# Mutating an antibody Fv against sigma-70 region 2

The target is sigma-70 region 2 from Eubacteriales.

Target sequence: MEDILSVPQTYTEYELEEITPIINKWLLTLSKKEQALFILRYWQGESVKSIAKQWNTSSNKLSGKLFRLRNNLKQALEKEGIFL

Starting Fv, numbered sequentially along each chain: VH: EVKLHQSGAELVNPGASVKISCKAPGYGFILYEIEWVKQRPGHGLEWIGEIIILFNVKNYNEKFKDKATFTADTSSNTAYMQLSSLTSDDSAVYYCAKDELSYWGQGTTVTVSS VL: DIELTQSPSSMYASLGERVTITCKASQDVDNLLNWFQQKPGKSPKTLIYHADNLLDGVPSRFSGSGSGQDYSLIISSLEFEDMGIYYCLQTDDLPVTFGGGTKLELK

Computed backbone of the complex, before any changes:
Amino acid sequence: MEDILSVPQTYTEYELEEITPIINKWLLTLSKKEQALFILRYWQGESVKSIAKQWNTSSNKLSGKLFRLRNNLKQALEKEGIFL
Amino acid sequence: EVKLHQSGAELVNPGASVKISCKAPGYGFILYEIEWVKQRPGHGLEWIGEIIILFNVKNYNEKFKDKATFTADTSSNTAYMQLSSLTSDDSAVYYCAKDELSYWGQGTTVTVSS
Amino acid sequence: DIELTQSPSSMYASLGERVTITCKASQDVDNLLNWFQQKPGKSPKTLIYHADNLLDGVPSRFSGSGSGQDYSLIISSLEFEDMGIYYCLQTDDLPVTFGGGTKLELK
């Protein structure tokens, strides 16, 4: 299974070994556009307005999609026994 | 559902540093964006910045990039903000918040003695 | 930075009155506009997120409206516990910015 992202070094080694495979597996379940949205906002720190401008879409629409993605990730982590 | 608990009031000398903690209950911490806000009479509220816990990504308001440093400890579900080179202008109430500032901590008063 | 201008800066109102507080953004914030209340000595309490969504546990007499640059917070029938300062904030662009506040006092 290919890794899309590396988890930052601020996590403990145990957390990195447990969480990283789950996040990478979860990212692979998303569409390419969903993957890009999540990475731009949460990995690169871009504002919702900046992403919306780049993609010629609305900030409110992207905000709604980000909310769904966060909830979906939470569920994926819980299914793997990581209760947040 | 989520309650953010901040560290207590600080009385500090000019030029010193202070580190404010923001503890979240363990449920969901790694998925949080923890945001920091400064409030002073006459200056309103100012967003200091945010830390995206999952990726340890920090977005600072340009005004505070040389003043504030964000860290987080996922083993204790605690986010931190360190304020450096304190002056009287840094005397304020500081809040942490999450979910687009929908849930707020109780605030931490920092007083820089003259 | 996006500037938010609240009106009025302060007001007096009677119990049972309908109260409207406005927030004008310097540019379109596409409904990513929240309202919160702060009572003296207390931390902020969010009322409305994304222009018109009531946060759980907030009384139904509170509502939000607006779009683009122009937003309003409405209290349909003022109660004593509603005294305090009301702020808007926008999360559309970084940095997050706040209105100057509207102080609501009992007449």

All structures here are computed models, and the binding outcomes are predictions drawn from them, not measurements.

## Trial 1: heavy-chain Y27N and light-chain L32F

Heavy-chain Y27 lies against target K74 and L84 and hydrogen-bonds to E78, while light-chain L32 touches target V48, S59 and S63. With both mutations in place, predicted binding is weaker than for the starting design, which remains the current lead. The variant has no reliable pose. Losing the tyrosine's contacts or crowding the leucine's site could be responsible.

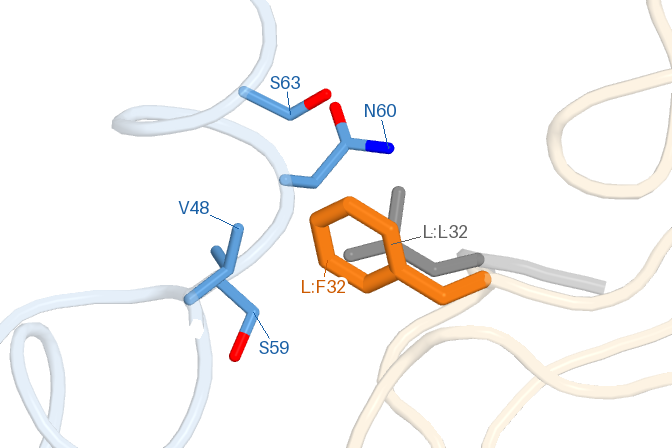
Light-chain L32F is overlaid on the earlier pose, with the old side chain gray, the new one orange, and target V48, S59, N60 and S63 blue. Here and below, any dashes link polar atoms that lie close in one sampled model; the description keeps to bonds found in a majority of the models.

## Trial 2: heavy-chain F55L/N56E

In CDR-H2, F55 nestles among target L5, F38, Y42 and W43, and its neighbor N56 touches target P8. Our model estimates that the pair diminishes binding. The new contacts are uncertain, but leucine may fill that aromatic cluster less well, and the added charge could also contribute.

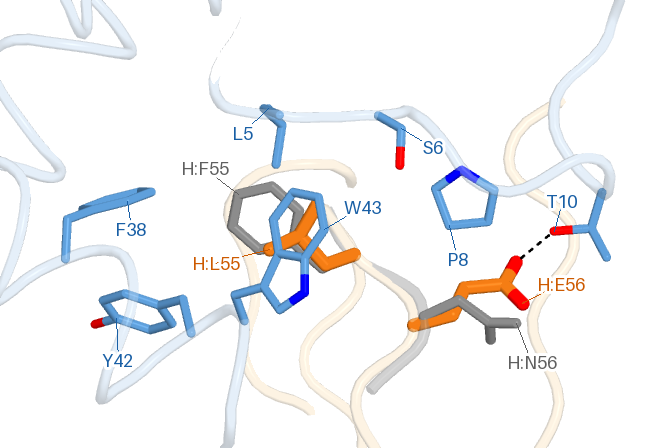
Heavy-chain F55L/N56E is shown with target L5, P8, F38, Y42 and W43.

## Trial 3: light-chain L94F

L94, in CDR-L3, rests against target S47. The predicted outcome of L94F is a gain in binding, and the variant becomes the current lead. Phenylalanine meets the same serine, so the contacts do not explain the gain, though a broader ring may cover the surface better.

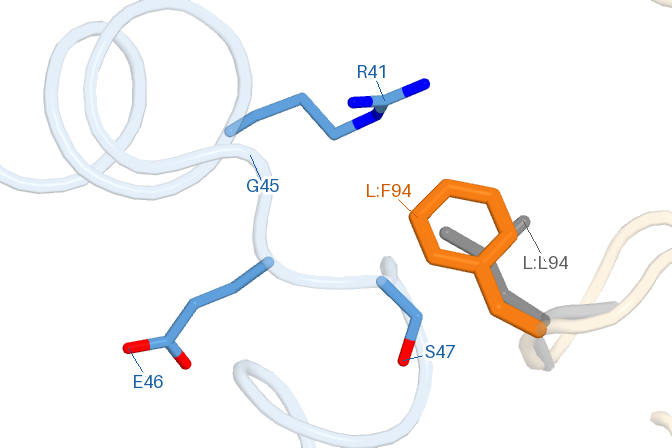
Light-chain L94F is shown with target R41, G45, E46 and S47.

## Trial 4: light-chain L32H/D93N

Light-chain L32 sits against target V48, S59 and S63, while light-chain D93 hydrogen-bonds to target S47 and touches K49. With L32H/D93N in place, computed binding is far weaker than for the current lead. No dependable pose emerges. The pair makes a hydrophobic contact more polar and removes a negative charge beside a lysine, either of which could hurt.

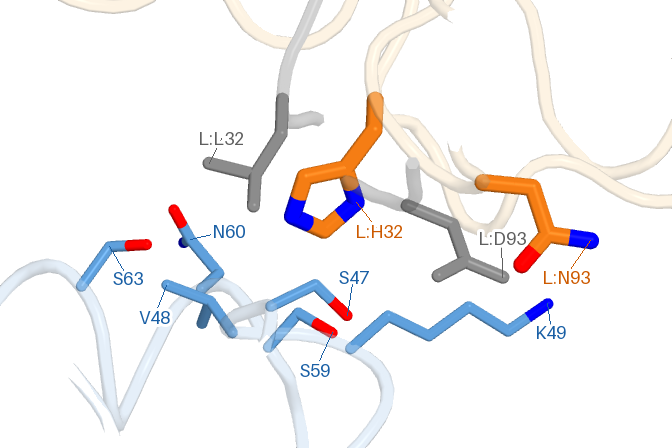
Light-chain L32H/D93N appears beside target S47, V48, K49, S59 and S63.

## Trial 5: heavy-chain F55K

This mutation replaces only the ring that contacts target L5, F38, Y42 and W43. The model estimates that F55K reduces binding, and it cannot place the variant with confidence. Lysine is probably a poor partner for this hydrophobic patch, and a preference for an aromatic ring would fit the F55L/N56E result too.

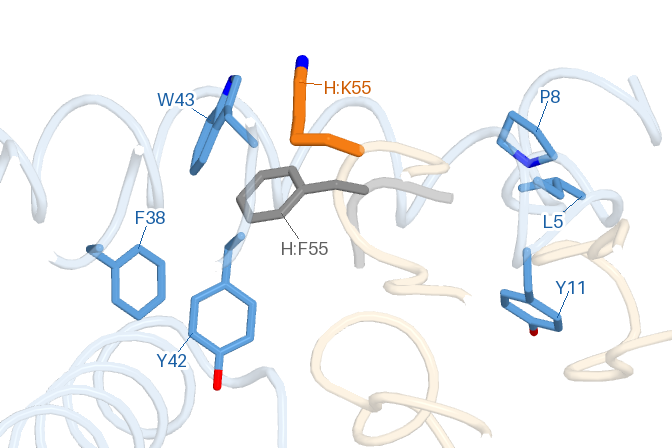
Heavy-chain F55K is shown among target L5, F38, Y42 and W43.

## Trial 6: heavy-chain G28F

G28, in CDR-H1, only grazes target F83 and L84. The computed result of G28F is improved binding, so it joins light-chain L94F in the current lead.

The new ring lies against target K74, L77, E78 and F83. Its backbone hydrogen-bonds to those of target F83 and L84, and heavy-chain F29 adds a backbone bond to target L84, although heavy-chain Y27 loses contact with that residue. The ring likely fills vacant space beside the helix and helps the loop pair with the target's C-terminal tail.

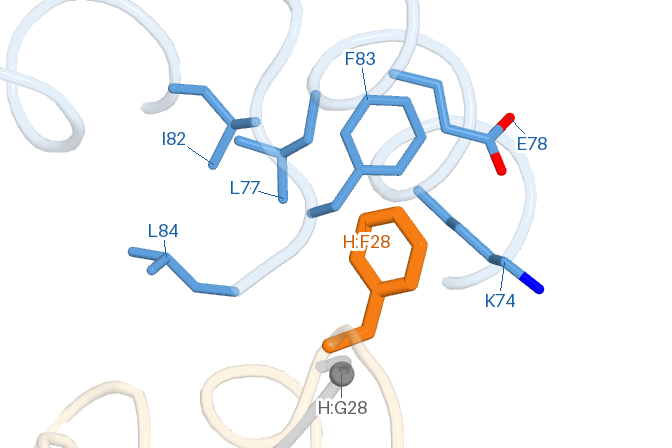
Heavy-chain G28F is shown with target K74, L77, E78, F83 and L84.

## Trial 7: heavy-chain F28S and light-chain D92Y

Heavy-chain F28 makes the helix and tail contacts just described. Light-chain D92 forms a salt bridge and a backbone hydrogen bond with target K49, and also bonds to target S59. With both replaced, predicted binding falls far below that of the current lead. There is no trustworthy pose, and the cost could come from the missing ring, the missing charge or both.

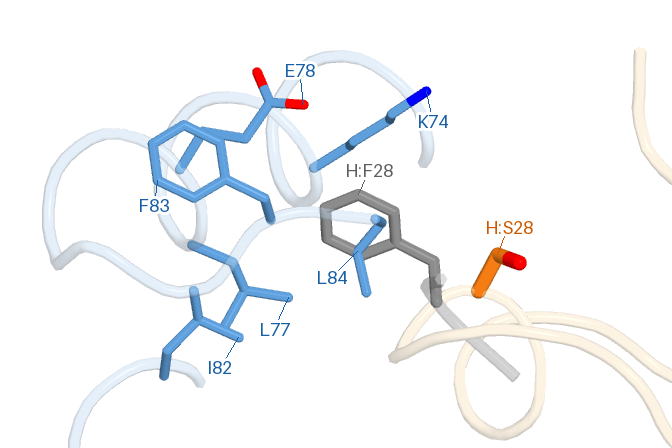
Heavy-chain F28S appears with target K74, L77, E78, F83 and L84.

## Trial 8: heavy-chain L31V and light-chain D93Q

Heavy-chain L31 leans on the target helix at L73, K74 and L77, and light-chain D93 contacts target S47 and K49. Our model estimates that these mutations sharply diminish binding, leaving the geometry unresolved. Valine may be too short to reach the helix. Light-chain D93 also loses its charge, as in trial 4, but neither trial isolates that effect.

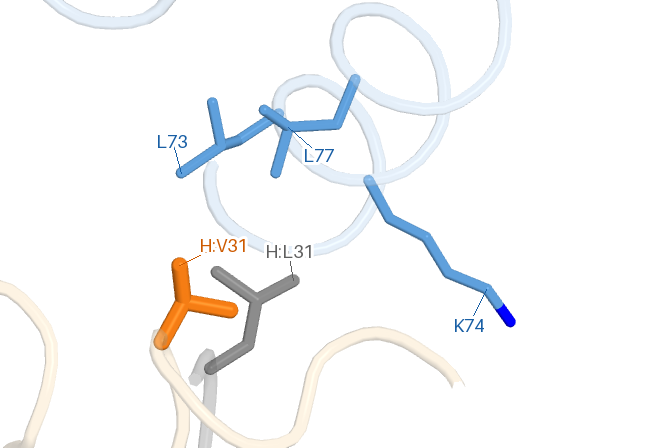
Heavy-chain L31V is shown with target L73, K74 and L77.

## Trial 9: heavy-chain L101F

L101, in CDR-H3, has no persistent contact with the target. The predicted outcome is no real change in binding, and the current lead keeps its leucine. Phenylalanine finds no steady partner either, which probably explains the indifference, although heavy-chain N56 stops packing against target T10.

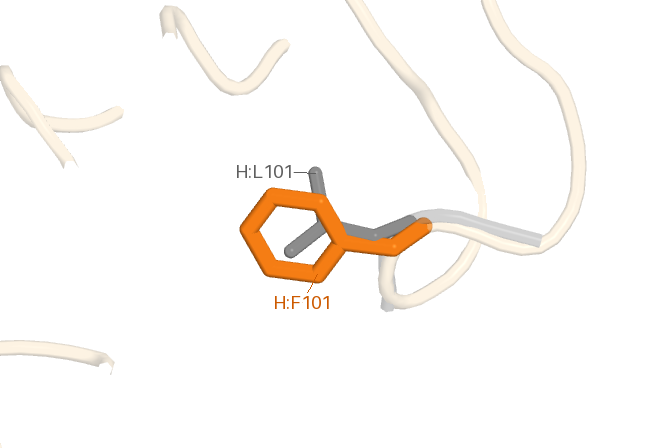
Heavy-chain L101F is shown with no target residue near enough to draw.

## Trial 10: heavy-chain E33D/L54N

Heavy-chain E33 forms salt bridges with target R41 and R70 and hydrogen-bonds to Y42. Heavy-chain L54 touches target I23 and F38, and its backbone bonds to target Y11. With E33D/L54N in place, binding is expected to be far weaker than for the current lead. The pose is uncertain, but aspartate might fall short of the arginines, and asparagine brings a polar amide to a hydrophobic site.

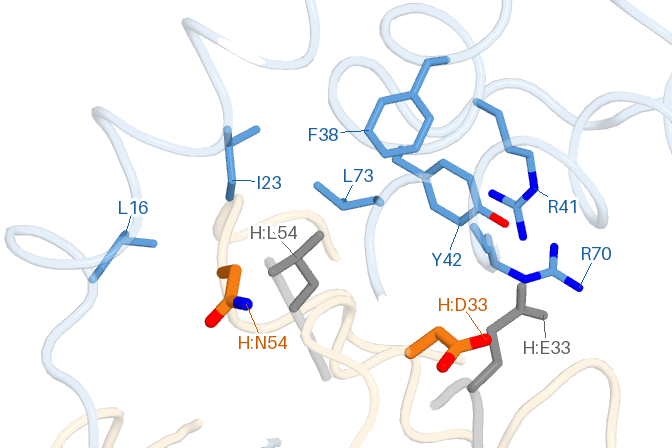
Heavy-chain E33D/L54N is shown with target I23, F38, R41, Y42 and R70.

## Trial 11: heavy-chain I53T/N59Q

The backbone of heavy-chain I53 bonds to target Y11, while heavy-chain N59 touches target G45 and hydrogen-bonds to its backbone. The model estimates that I53T/N59Q weakens binding. Threonine keeps its backbone bond, whereas glutamine touches target G45 without the hydrogen bond, perhaps because it is too long. Light-chain Q27 also loses a bond to target K49, and a cost from the threonine cannot be excluded.

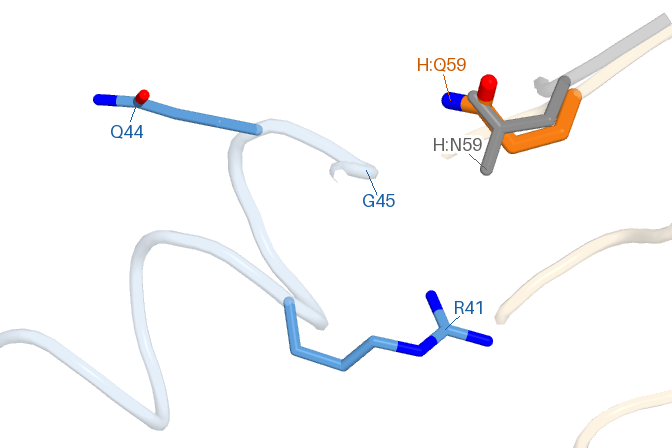
Heavy-chain N59Q appears beside target R41, Q44 and G45.

## Trial 12: heavy-chain V57P and light-chain Q27W

Heavy-chain V57 touches target W43, and light-chain Q27 hydrogen-bonds to target K49. The predicted outcome is a large gain in binding, and both mutations enter the current lead.

Proline spreads across target Y42, W43, Q44 and G45, while tryptophan makes no lasting contact. Heavy-chain I30 gains a backbone bond to target L84, and heavy-chain L31 and I52 reach target R70 and R41, respectively. Some contacts disappear, including the bond from heavy-chain I53 to target Y11. Proline may stiffen CDR-H2 in a complementary shape, but neither mutation is tested alone.

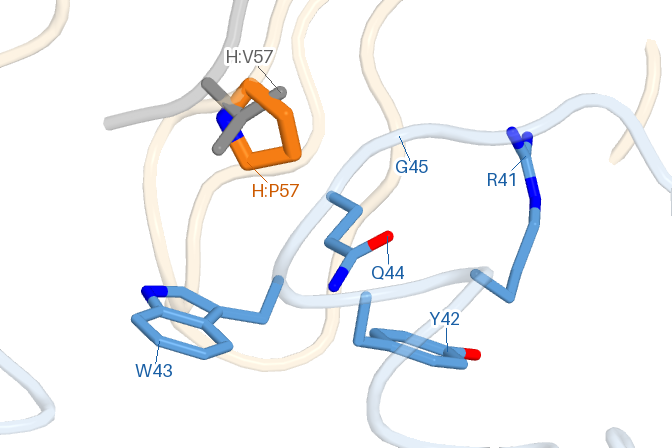
Heavy-chain V57P is shown with target Y42, W43, Q44 and G45.

## Trial 13: heavy-chain F28Y/L54W

Heavy-chain F28 lies against target K74, L77, E78 and F83, and heavy-chain L54 against target F38. With both enlarged, modeled binding is far weaker than for the current lead. No convincing pose is found. There may be no room for the extra hydroxyl, the bulky indole or both.

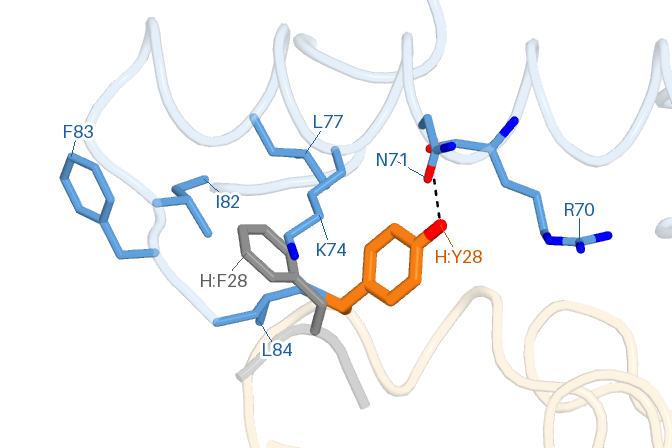
Heavy-chain F28Y appears with target K74, L77, F83 and L84.

## Trial 14: heavy-chain L31Y/E100D

Heavy-chain L31 now contacts target R70, L73, K74 and L77, while E100 in CDR-H3 has no steady target partner. Our model estimates that the pair greatly diminishes binding. Tyrosine meets the same residues and aspartate stays unengaged, but heavy-chain F28 loses its packing with target L77 and its backbone bond to target F83. Heavy-chain N56 also lets go of target V7. The larger ring may displace its CDR-H1 neighbor, though E100D could act indirectly.

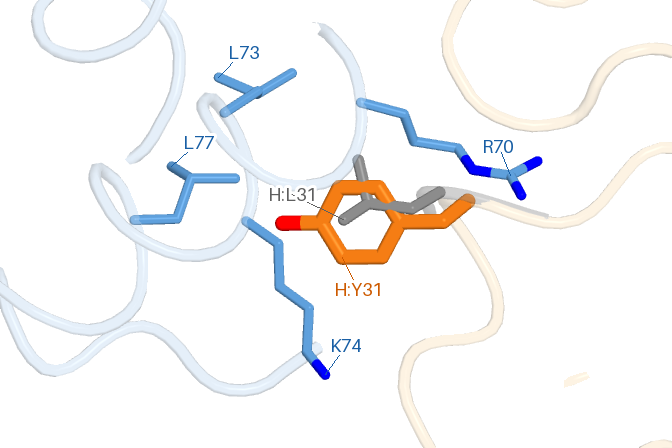
Heavy-chain L31Y is shown with target R70, L73, K74 and L77.

## Trial 15: heavy-chain L54R

Heavy-chain L54 touches target F38 and bonds through its backbone to target Y11. The computed outcome is a large loss of binding relative to the current lead. Arginine gives up both contacts and hydrogen-bonds to target T20. The pose shifts, and heavy-chain F28 loses its packing with target E78 and F83 and trades its backbone bond to target L84 for packing. The site seems to prefer a medium-sized hydrophobic residue, which also fits the asparagine and tryptophan variants.

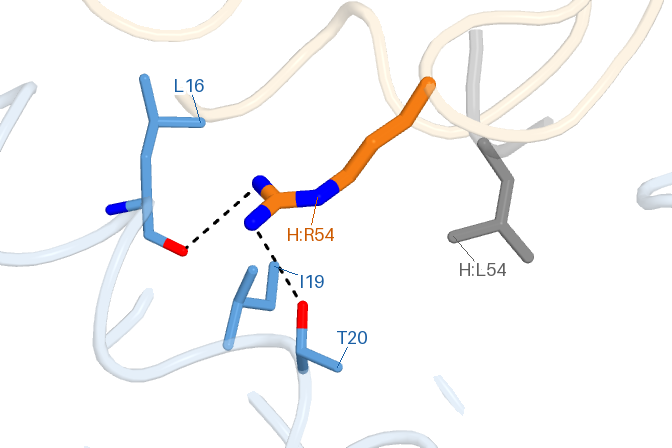
Heavy-chain L54R is shown with target L16, I19 and T20, with the old binder overlaid on the new pose.

## Heavy-chain G28F/V57P with light-chain Q27W/L94F

The best design overall comes from trial 12 and is predicted to bind far more strongly than the start, with a confidently modeled interface.

Final sequence: VH: EVKLHQSGAELVNPGASVKISCKAPGYFFILYEIEWVKQRPGHGLEWIGEIIILFNPKNYNEKFKDKATFTADTSSNTAYMQLSSLTSDDSAVYYCAKDELSYWGQGTTVTVSS VL: DIELTQSPSSMYASLGERVTITCKASWDVDNLLNWFQQKPGKSPKTLIYHADNLLDGVPSRFSGSGSGQDYSLIISSLEFEDMGIYYCLQTDDFPVTFGGGTKLELK

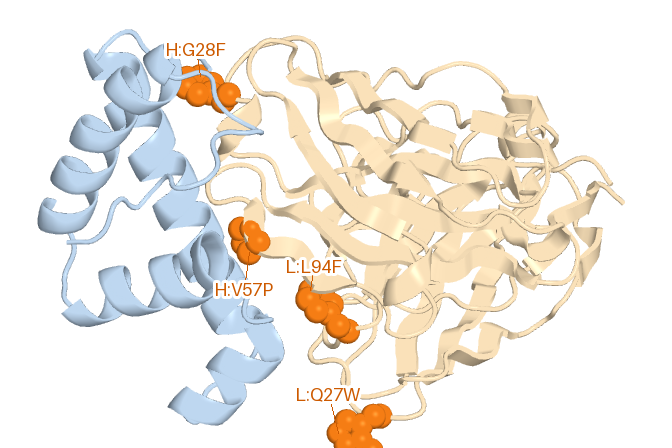
The final complex shows the target in pale blue and the binder in pale orange, with the mutated side chains as orange spheres.

## What this target wants from a binder

The predictions favor well-fitted hydrophobic side chains in CDR-H1 and CDR-H2. Heavy-chain F28 and L31 cover the target helix around K74 and L77, while their loop's backbone pairs with the target's tail. Heavy-chain L54 and F55 supply a leucine and an aromatic ring to the patch around target F38. Phenylalanine is also favored at light-chain 94, as is proline at heavy-chain 57 when accompanied by light-chain W27.

Around these, the favored design sets acids against basic residues: heavy-chain E33 and E50 at target R41, heavy-chain D99 at target R70, and light-chain D92 and D93 near target K49.

The clearest thing to avoid is positive charge at heavy-chain 54 or 55. On the evidence of paired mutations only, the predictions also discourage resizing heavy-chain F28, L31 or L54, shortening heavy-chain E33, lengthening heavy-chain N59, replacing light-chain L32, or neutralizing light-chain D92 or D93.